User: The target is cellulose synthase, possibly a single domain of it.

Target sequence: MSMSTNSIRYYEEQQCSVQWRSFLGAFSAEFASKGEPGDLRAFMHQLGRTMAAGFHVNDGSSLQALEACMNKVWSEMNWGWVELVEEADALVVAHHASPLKVAFGEHALEWSPALLEGVYAQWFDGLGMDKSLRLTQRAGVFEDGQLFVFDLKKQSEEPSYFTRR

Starting minibinder: SEELRRFERYLRAKGPGSIPPNLVLIQIVFFRILNADELEQDLTAEERQETDDEMIIAAYYVLGYDDLAEEYEREARRRRQ

Structure prediction before any mutation:
């Protein structure tokens, strides 16, 4: 127990305005009842792309500058913050403290983070991301839904079961 | 170097006017991911910075930003003194 229960509740209550919480919860429940998880993710991904197109994330002069540019957007929206980490074969996008769990509910964790996937995909497209690269959510639940991780990686060719050696 | 030659080819394929100077470093990141299986993976932080400097300079020249390339070359040289 690294934080008190009151501290955790306080932070969660700041992630989604009372004005919107009941509506977003109801929307999430109805939305989830209308489709398969893959369809829900595809819609959320497109919604994220639409949301991101309204912001100017255009400083790729360093990863630090890009991260700062993205975090200016997130700070102004109160949507948490992002860390960008270059690895040998990926750029890792770690999004902290998003409101998605509080807004859409725990059941929605299997599809709601596709919204962020869409935001980052749209931003990277605007930064000149090659079509051979793909941003995908890393599997797992991290920090009880307070951390979502996406990997920008080369798209792999699917191996043939019988002949490809 | 072969890595620089590949990167220059990568930039030329994107087309003229497609990459403003403030997007050059993120192009290096994209290129590294695309070529990760063919690039050296065990560079020190200093060696990585030297490689970054070479690629940034090459990008500026390929894209026609000669003044920026020359300025960057002077800054990189100063850092090594």
């Amino acid at each position: 127990m690294s934080m008190s229960t009151n501290s955790i509740r306080y932070y969660e209550e700041q992630q989604c305005s009372v004005q919107w919480r009941s509506f977003l919860g109801a929307f999430s429940a109805e939305f989830a009842s209308k489709g398969e998880p893959g369809d829900l993710r595809a819609f959320m991904h497109q919604l994220g792309r639409t949301m991101a197109a309204g912001f100017h994330v255009n400083d790729g002069s360093s990863l630090q500058a890009l991260e700062a540019c993205m975090n200016k957007v997130w700070s102004e929206m109160n949507w948490g913050w992002v860390e960008l980490v270059e690895e040998a074969d990926a750029l890792v996008v770690a999004h902290h403290a998003s409101p998605l769990k509080v807004a859409f509910g725990e059941h929605a964790l299997e599809w709601s983070p596709a919204l962020l996937e869409g935001v980052y995909a749209q931003w990277f497209d605007g930064l000149g991301m090659d079509k051979s690269l793909r941003l995908t959510q890393r599997a797992g639940v991290f920090e009880d839904g307070q951390l979502f991780v996406f990997d920008l990686k080369k798209q792999s060719e699917e191996p043939s079961y019988f002949t490809r050696r | 170097s072969e890595e620089l030659r590949r990167f220059e080819r990568y930039l030329r394929a994107k087309g003229p006017g497609s990459i403003p100077p403030n997007l050059v470093l993120i192009q290096i990141v994209f290129f590294r991911i695309l070529n990760a299986d063919e690039l050296e993976q065990d560079l020190t932080a200093e060696e990585r910075q030297e490689t970054d400097d070479e690629m940034i300079i090459a990008a500026y020249y390929v894209l026609g930003y000669d003044d920026l390339a020359e300025e960057y070359e002077r800054e990189a040289r100063r850092r090594r003194q």

Reply: All structures and binding changes here come from a model's predictions for each variant, not from measurement.

User: What happens with Asn22Gln and Phe30Tyr in the binder? Asn22 hydrogen-bonds to the backbone of the target's Asn58, and Phe30 nestles among its Phe124, Leu127, Gly128, Met129, Leu133 and Leu152.

Reply: This mutant scores below the starting design, which remains the incumbent. Tyr30 hydrogen-bonds to the backbone of Phe124 and Leu127, but Gln22 loses the Asn58 bond, and binder Lys14 loses its bond to Gly128. A hydroxyl may be costly to bury in this greasy pocket, though either mutation could be responsible.

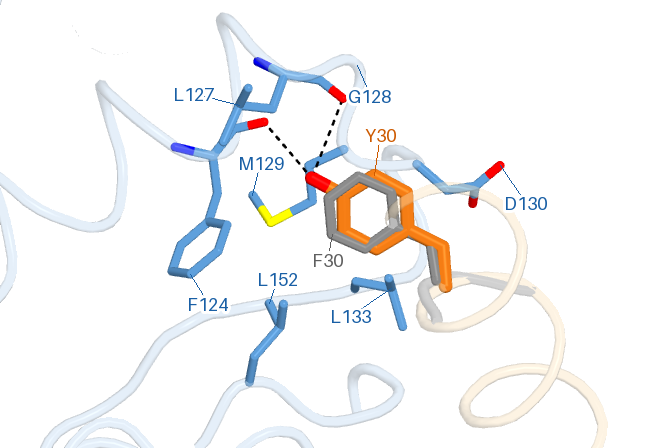
Phe30Tyr near Phe124, Leu127 and Leu133, with the old side chain gray, the new one orange and target residues blue. These views use one predicted model apiece and draw its polar contacts as dashes; the text follows the consensus of the predictions, so the two can differ.

User: And Leu23Gln with Ala36Pro? Leu23, in a loop, touches target Leu127, while Ala36, in the second helix, touches Asp89.

Reply: The pair underperforms the incumbent in silico. Both contacts survive, though binder Phe30 loses touch with Leu127. Proline may strain the helix, but its effect isn't isolated.

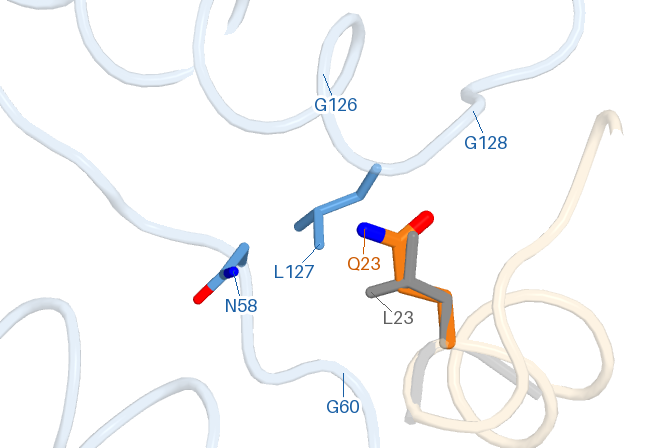
Leu23Gln beside the target's Asn58 and Leu127.

User: What about Arg32His and Ile33Val? Arg32 forms a salt bridge with target Glu86, and Ile33 lies against Asp89, Ala90, Leu91, Leu133, Leu152 and Lys153.

Reply: It scores below the incumbent. His32 only grazes Glu86 and Ala88, and Val33 no longer reaches Asp89 or Leu152. Losing the charge pair and filling less of this hydrophobic patch could both contribute.

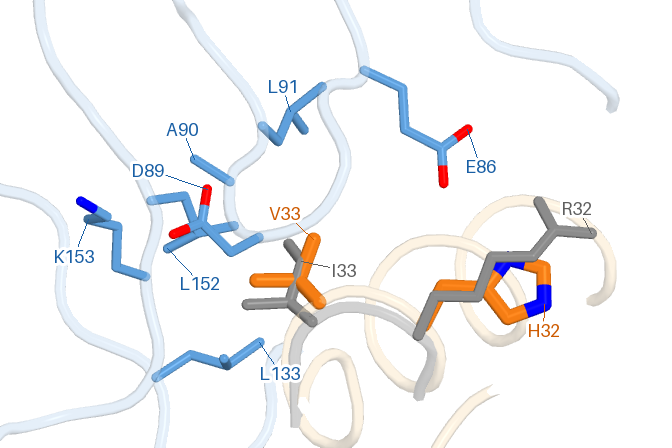
Ile33Val and Arg32His near the target's Glu86, Leu91 and Leu152.

User: Next come Phe30Leu and Leu34Glu. Phe30 fills its pocket, and Leu34 rests against target Asp130, Ser132 and Leu133, with a backbone hydrogen bond to Lys154.

Reply: This one falls far below the incumbent. Leu30 loses Phe124, Leu127 and Gly128, while Glu34 hydrogen-bonds to Ser132 but gives up its packing. That bond probably cannot repay so much lost nonpolar contact.

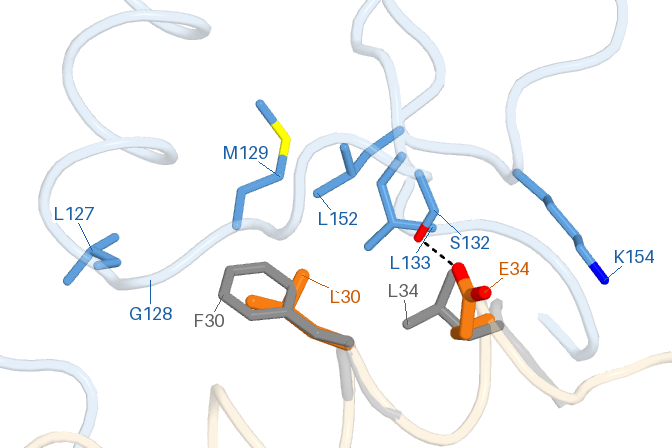
Phe30Leu and Leu34Glu near the target's Leu127, Ser132 and Leu133.

User: How do Phe30Trp and Leu34Asp fare, replacing the same pocket ring and the leucine beside Asp130?

Reply: They underperform by a wide margin in silico. Trp30 touches the same residues as phenylalanine. Asp34 bonds to Ser132 but puts its negative charge near Asp130. Repulsion is a plausible cause, although the larger ring may also fit poorly.

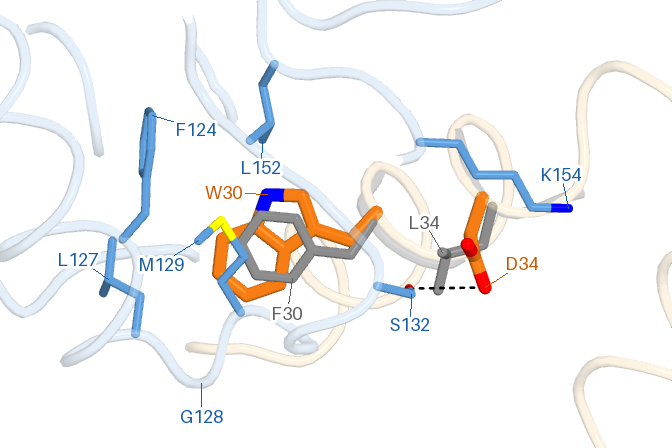
Phe30Trp and Leu34Asp near the target's Phe124, Met129 and Ser132.

User: And Gln27Ile with Ala36Trp? Gln27 hydrogen-bonds to the backbone of target Leu127, and Ala36 meets Asp89.

Reply: The mutant scores below the incumbent. Ile27 touches Gly128 but cannot make that hydrogen bond, and Trp36 finds no partner beyond Asp89. Binder Tyr10 and Lys14 gain interactions with Asp130, apparently too little to offset losing the Leu127 bond and Arg32's salt bridge.

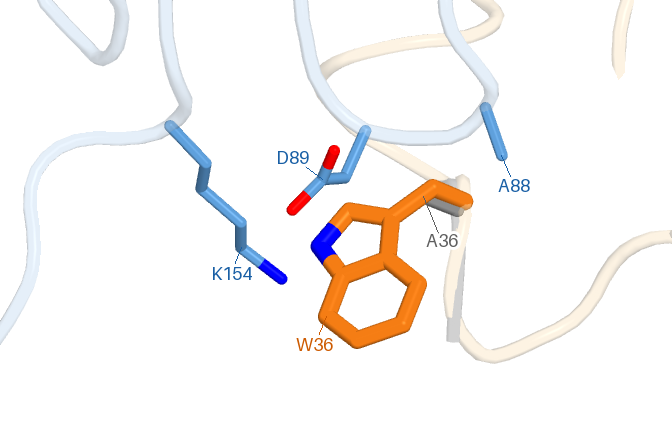
Ala36Trp beside the target's Ala88, Asp89 and Lys154.

User: What about Leu25Val and Gln27Asn? Leu25 leans on the target's Ser61 and Ser62, and Gln27 bonds to Leu127.

Reply: This mutant outperforms the incumbent in silico and takes its place. Val25 keeps both serines and Asn27 keeps the backbone bond, while Lys14 lets go of Gly128. The contacts don't explain the gain; perhaps shorter side chains hold them with less loss of flexibility.

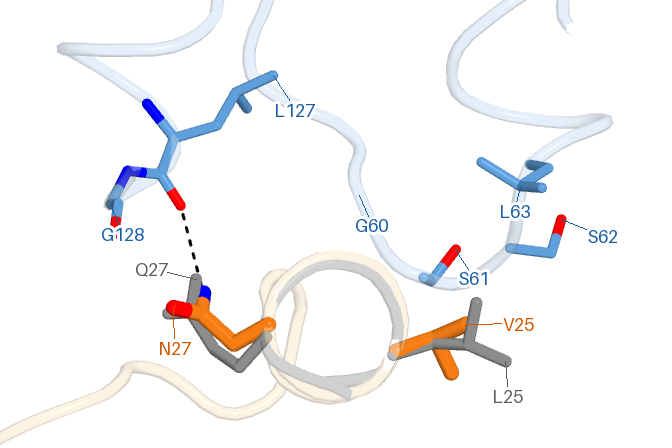
Leu25Val and Gln27Asn near the target's Ser61, Ser62 and Leu127.

User: From there, what do Val29Phe and Phe30His do? Val29 touches target Leu63 and Glu86, next to Phe30 in its pocket.

Reply: The result is far below the incumbent. The model cannot place the binder reliably, so new contacts are unknown. Crowding at 29 or a polar ring at 30 might be the cause.

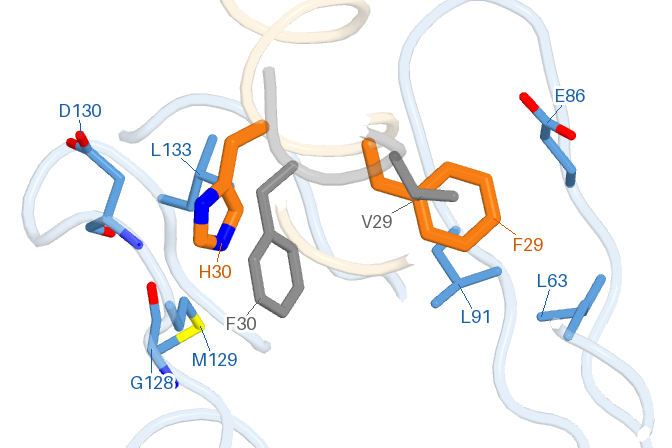
Phe30His and Val29Phe with the target's Leu63, Glu86 and Met129.

User: And Val25Ile with Ile33Gln? Val25 touches the two serines, and Ile33 covers the patch around target Leu91, Leu133 and Leu152.

Reply: In silico, it underperforms. Ile25 loses Ser62. Gln33 hydrogen-bonds to the backbone of Glu87 and Ala90 but abandons those leucines, likely a poor trade on a nonpolar surface.

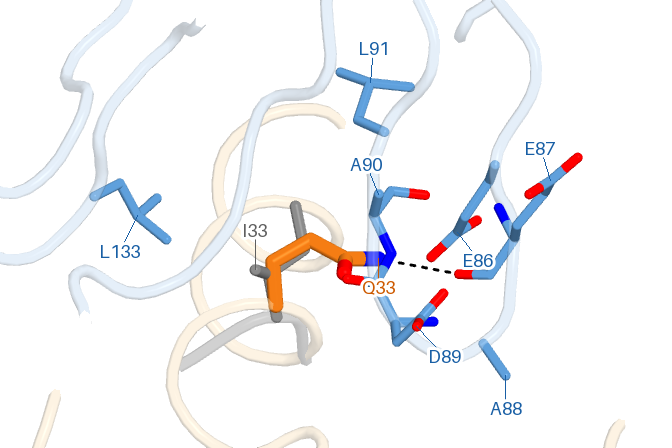
Ile33Gln near the target's Glu87, Ala90 and Leu91.

User: How about Leu23Gln with Val25Tyr? Leu23 contacts target Leu127, and Val25 contacts Ser61 and Ser62.

Reply: It scores above the incumbent, so both mutations carry forward. Gln23 keeps Leu127 and adds a hydrogen bond to Asn58's backbone, while Tyr25 lies against both serines. Binder Lys14 regains Gly128 and Arg48 pairs with Glu86, though Val29 loses Leu63. The added polar links may explain the gain. Leu23Gln underperformed alongside Ala36Pro, so its surroundings seem to matter.

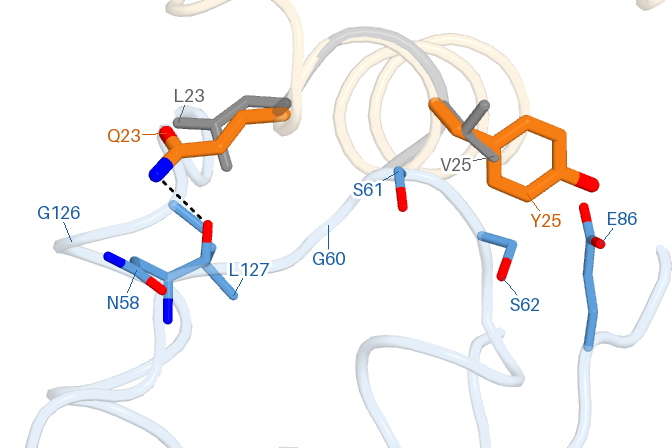
Val25Tyr and Leu23Gln near the target's Asn58, Ser61 and Ser62.

User: What follows from Lys14Ser and Ile33Asn? Lys14, in the first helix, bonds to the backbone of target Gly128, and Ile33 sits on the leucine patch.

Reply: The new incumbent outperforms this mutant in silico. Ser14 makes no lasting contact, and Asn33 swaps most of its packing for bonds to the backbone of Ala90 and Leu91. Arg32 replaces Arg48 as Glu86's partner. Again, polar bonds seem a poor substitute for isoleucine's hydrophobic contact.

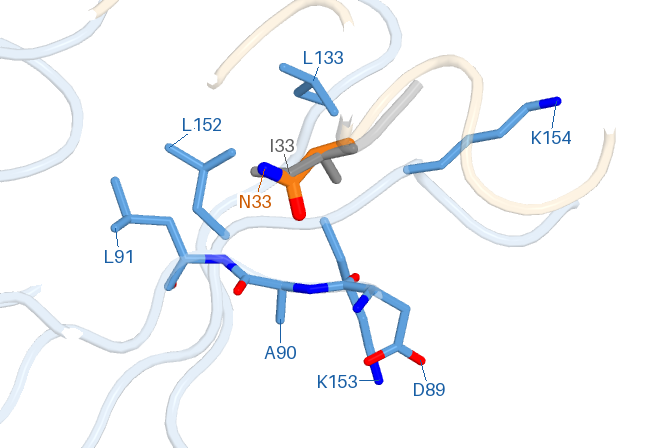
Ile33Asn near the target's Ala90, Leu91 and Leu133.

User: And Tyr25Gln with Ala36Thr? Tyr25 covers target Ser61 and Ser62, and Ala36 touches Asp89.

Reply: That scores below the incumbent, despite new backbone bonds from Gln25 to Ser61 and Thr36 to Ala88, and a salt bridge from binder Asp37 to Lys154. Losing the Ser62 contact and Arg48's salt bridge may outweigh them.

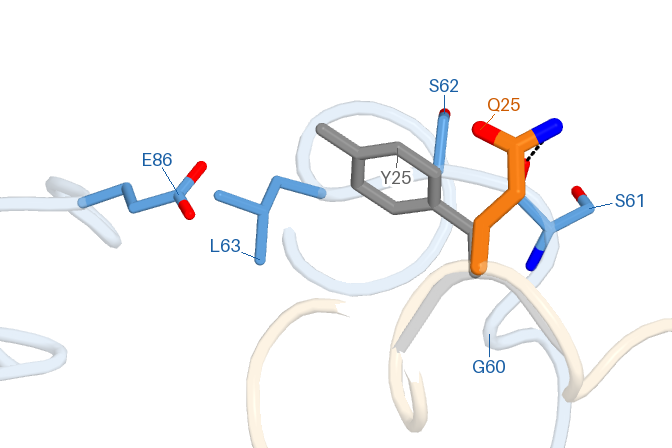
Tyr25Gln beside the target's Ser61 and Ser62.

User: What about Tyr25Arg and Phe30Tyr, changing the ring on the serines and the ring in the pocket?

Reply: The combination underperforms in silico. Arg25 keeps the serines and pairs with Glu86. Tyr30 again bonds to the backbone of Phe124 and Leu127, but loses Leu152. Binder Gln23 switches from Asn58 to Gly126, and Asn27 loses Leu127, suggesting the hydroxyl may disturb neighboring bonds.

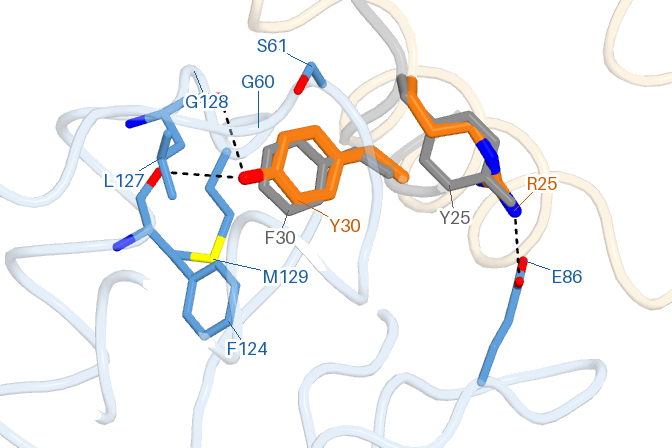
Phe30Tyr and Tyr25Arg near the target's Ser61, Glu86 and Leu127.

User: And Tyr25Phe with Ile26Met? Tyr25 lies on the serines, while Ile26 touches target Gly60 and Leu66 and shares a backbone hydrogen bond with Gly60.

Reply: It lands below the incumbent. Both new residues reach Leu63, but the Gly60 bond and Gln23's bond to Asn58 disappear, and Arg32 takes over Glu86 from Arg48. Precise bonding to this target loop may matter more than extra packing.

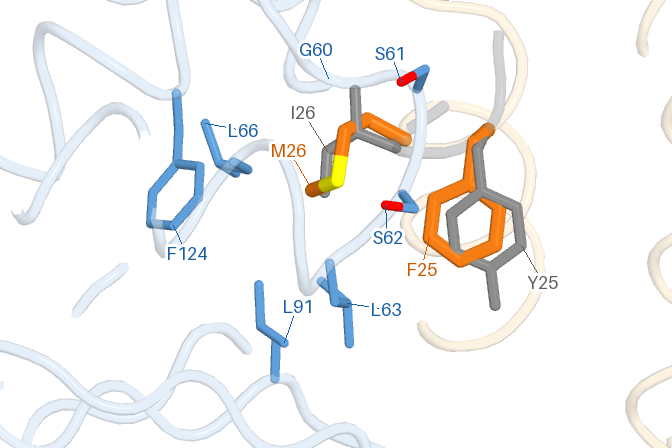
Ile26Met and Tyr25Phe near the target's Gly60, Leu63 and Leu66.

User: How do Tyr10Phe and Phe30Ile fare? Tyr10 only brushes target Asp130, and Phe30 spans the pocket from Phe124 to Leu152.

Reply: This mutant scores far below the incumbent. Phe10 has no stable contact, and Ile30 retains only Leu133. Binder Gln23, Ile33 and Leu34 also lose contacts. The underfilled pocket is the likelier cause, given how little Tyr10 touched.

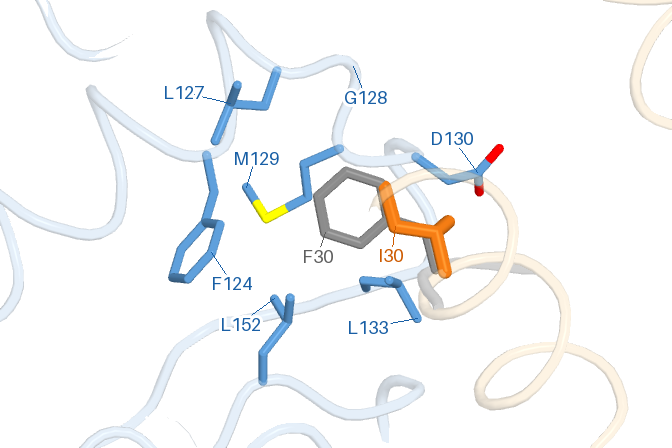
Phe30Ile near the target's Phe124, Leu133 and Leu152.

User: Which design comes out best, and what does this target want?

Reply: The best carries Leu23Gln, Leu25Tyr and Gln27Asn. It scores far above the start, with a confidently predicted interface.

Final sequence: SEELRRFERYLRAKGPGSIPPNQVYINIVFFRILNADELEQDLTAEERQETDDEMIIAAYYVLGYDDLAEEYEREARRRRQ

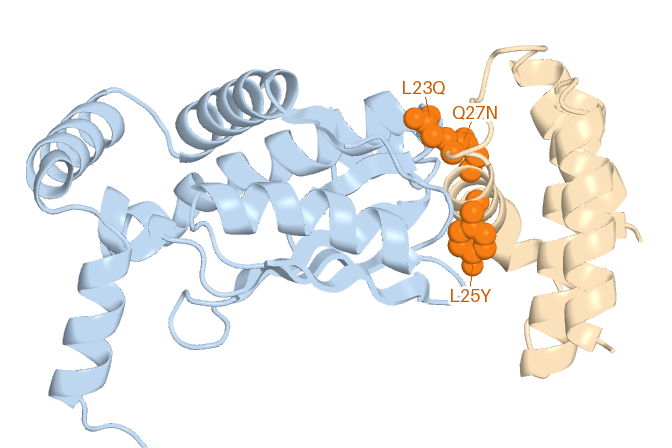
The final complex, with the target pale blue, the binder pale orange and side chains that differ from the start as orange spheres.

The predictions favor a hydrophobic core on the binder's second helix: Phe30 in the pocket between the target's Phe124 and Leu152, Ile33 on the Leu91 patch, and Leu34 against Leu133. Around it, they favor amides that bond to the target's backbone, with Asn22 and Gln23 reaching Asn58 and Asn27 reaching Leu127. Tyr25 covers the serines, Ile26 holds Gly60, and an arginine pairs with Glu86.

They disfavor replacing Phe30, shorter or polar residues at 33, and acids at 34 near Asp130, and no mutant improves by replacing Ala36. Because mutations always come in pairs, each single-position preference remains an inference.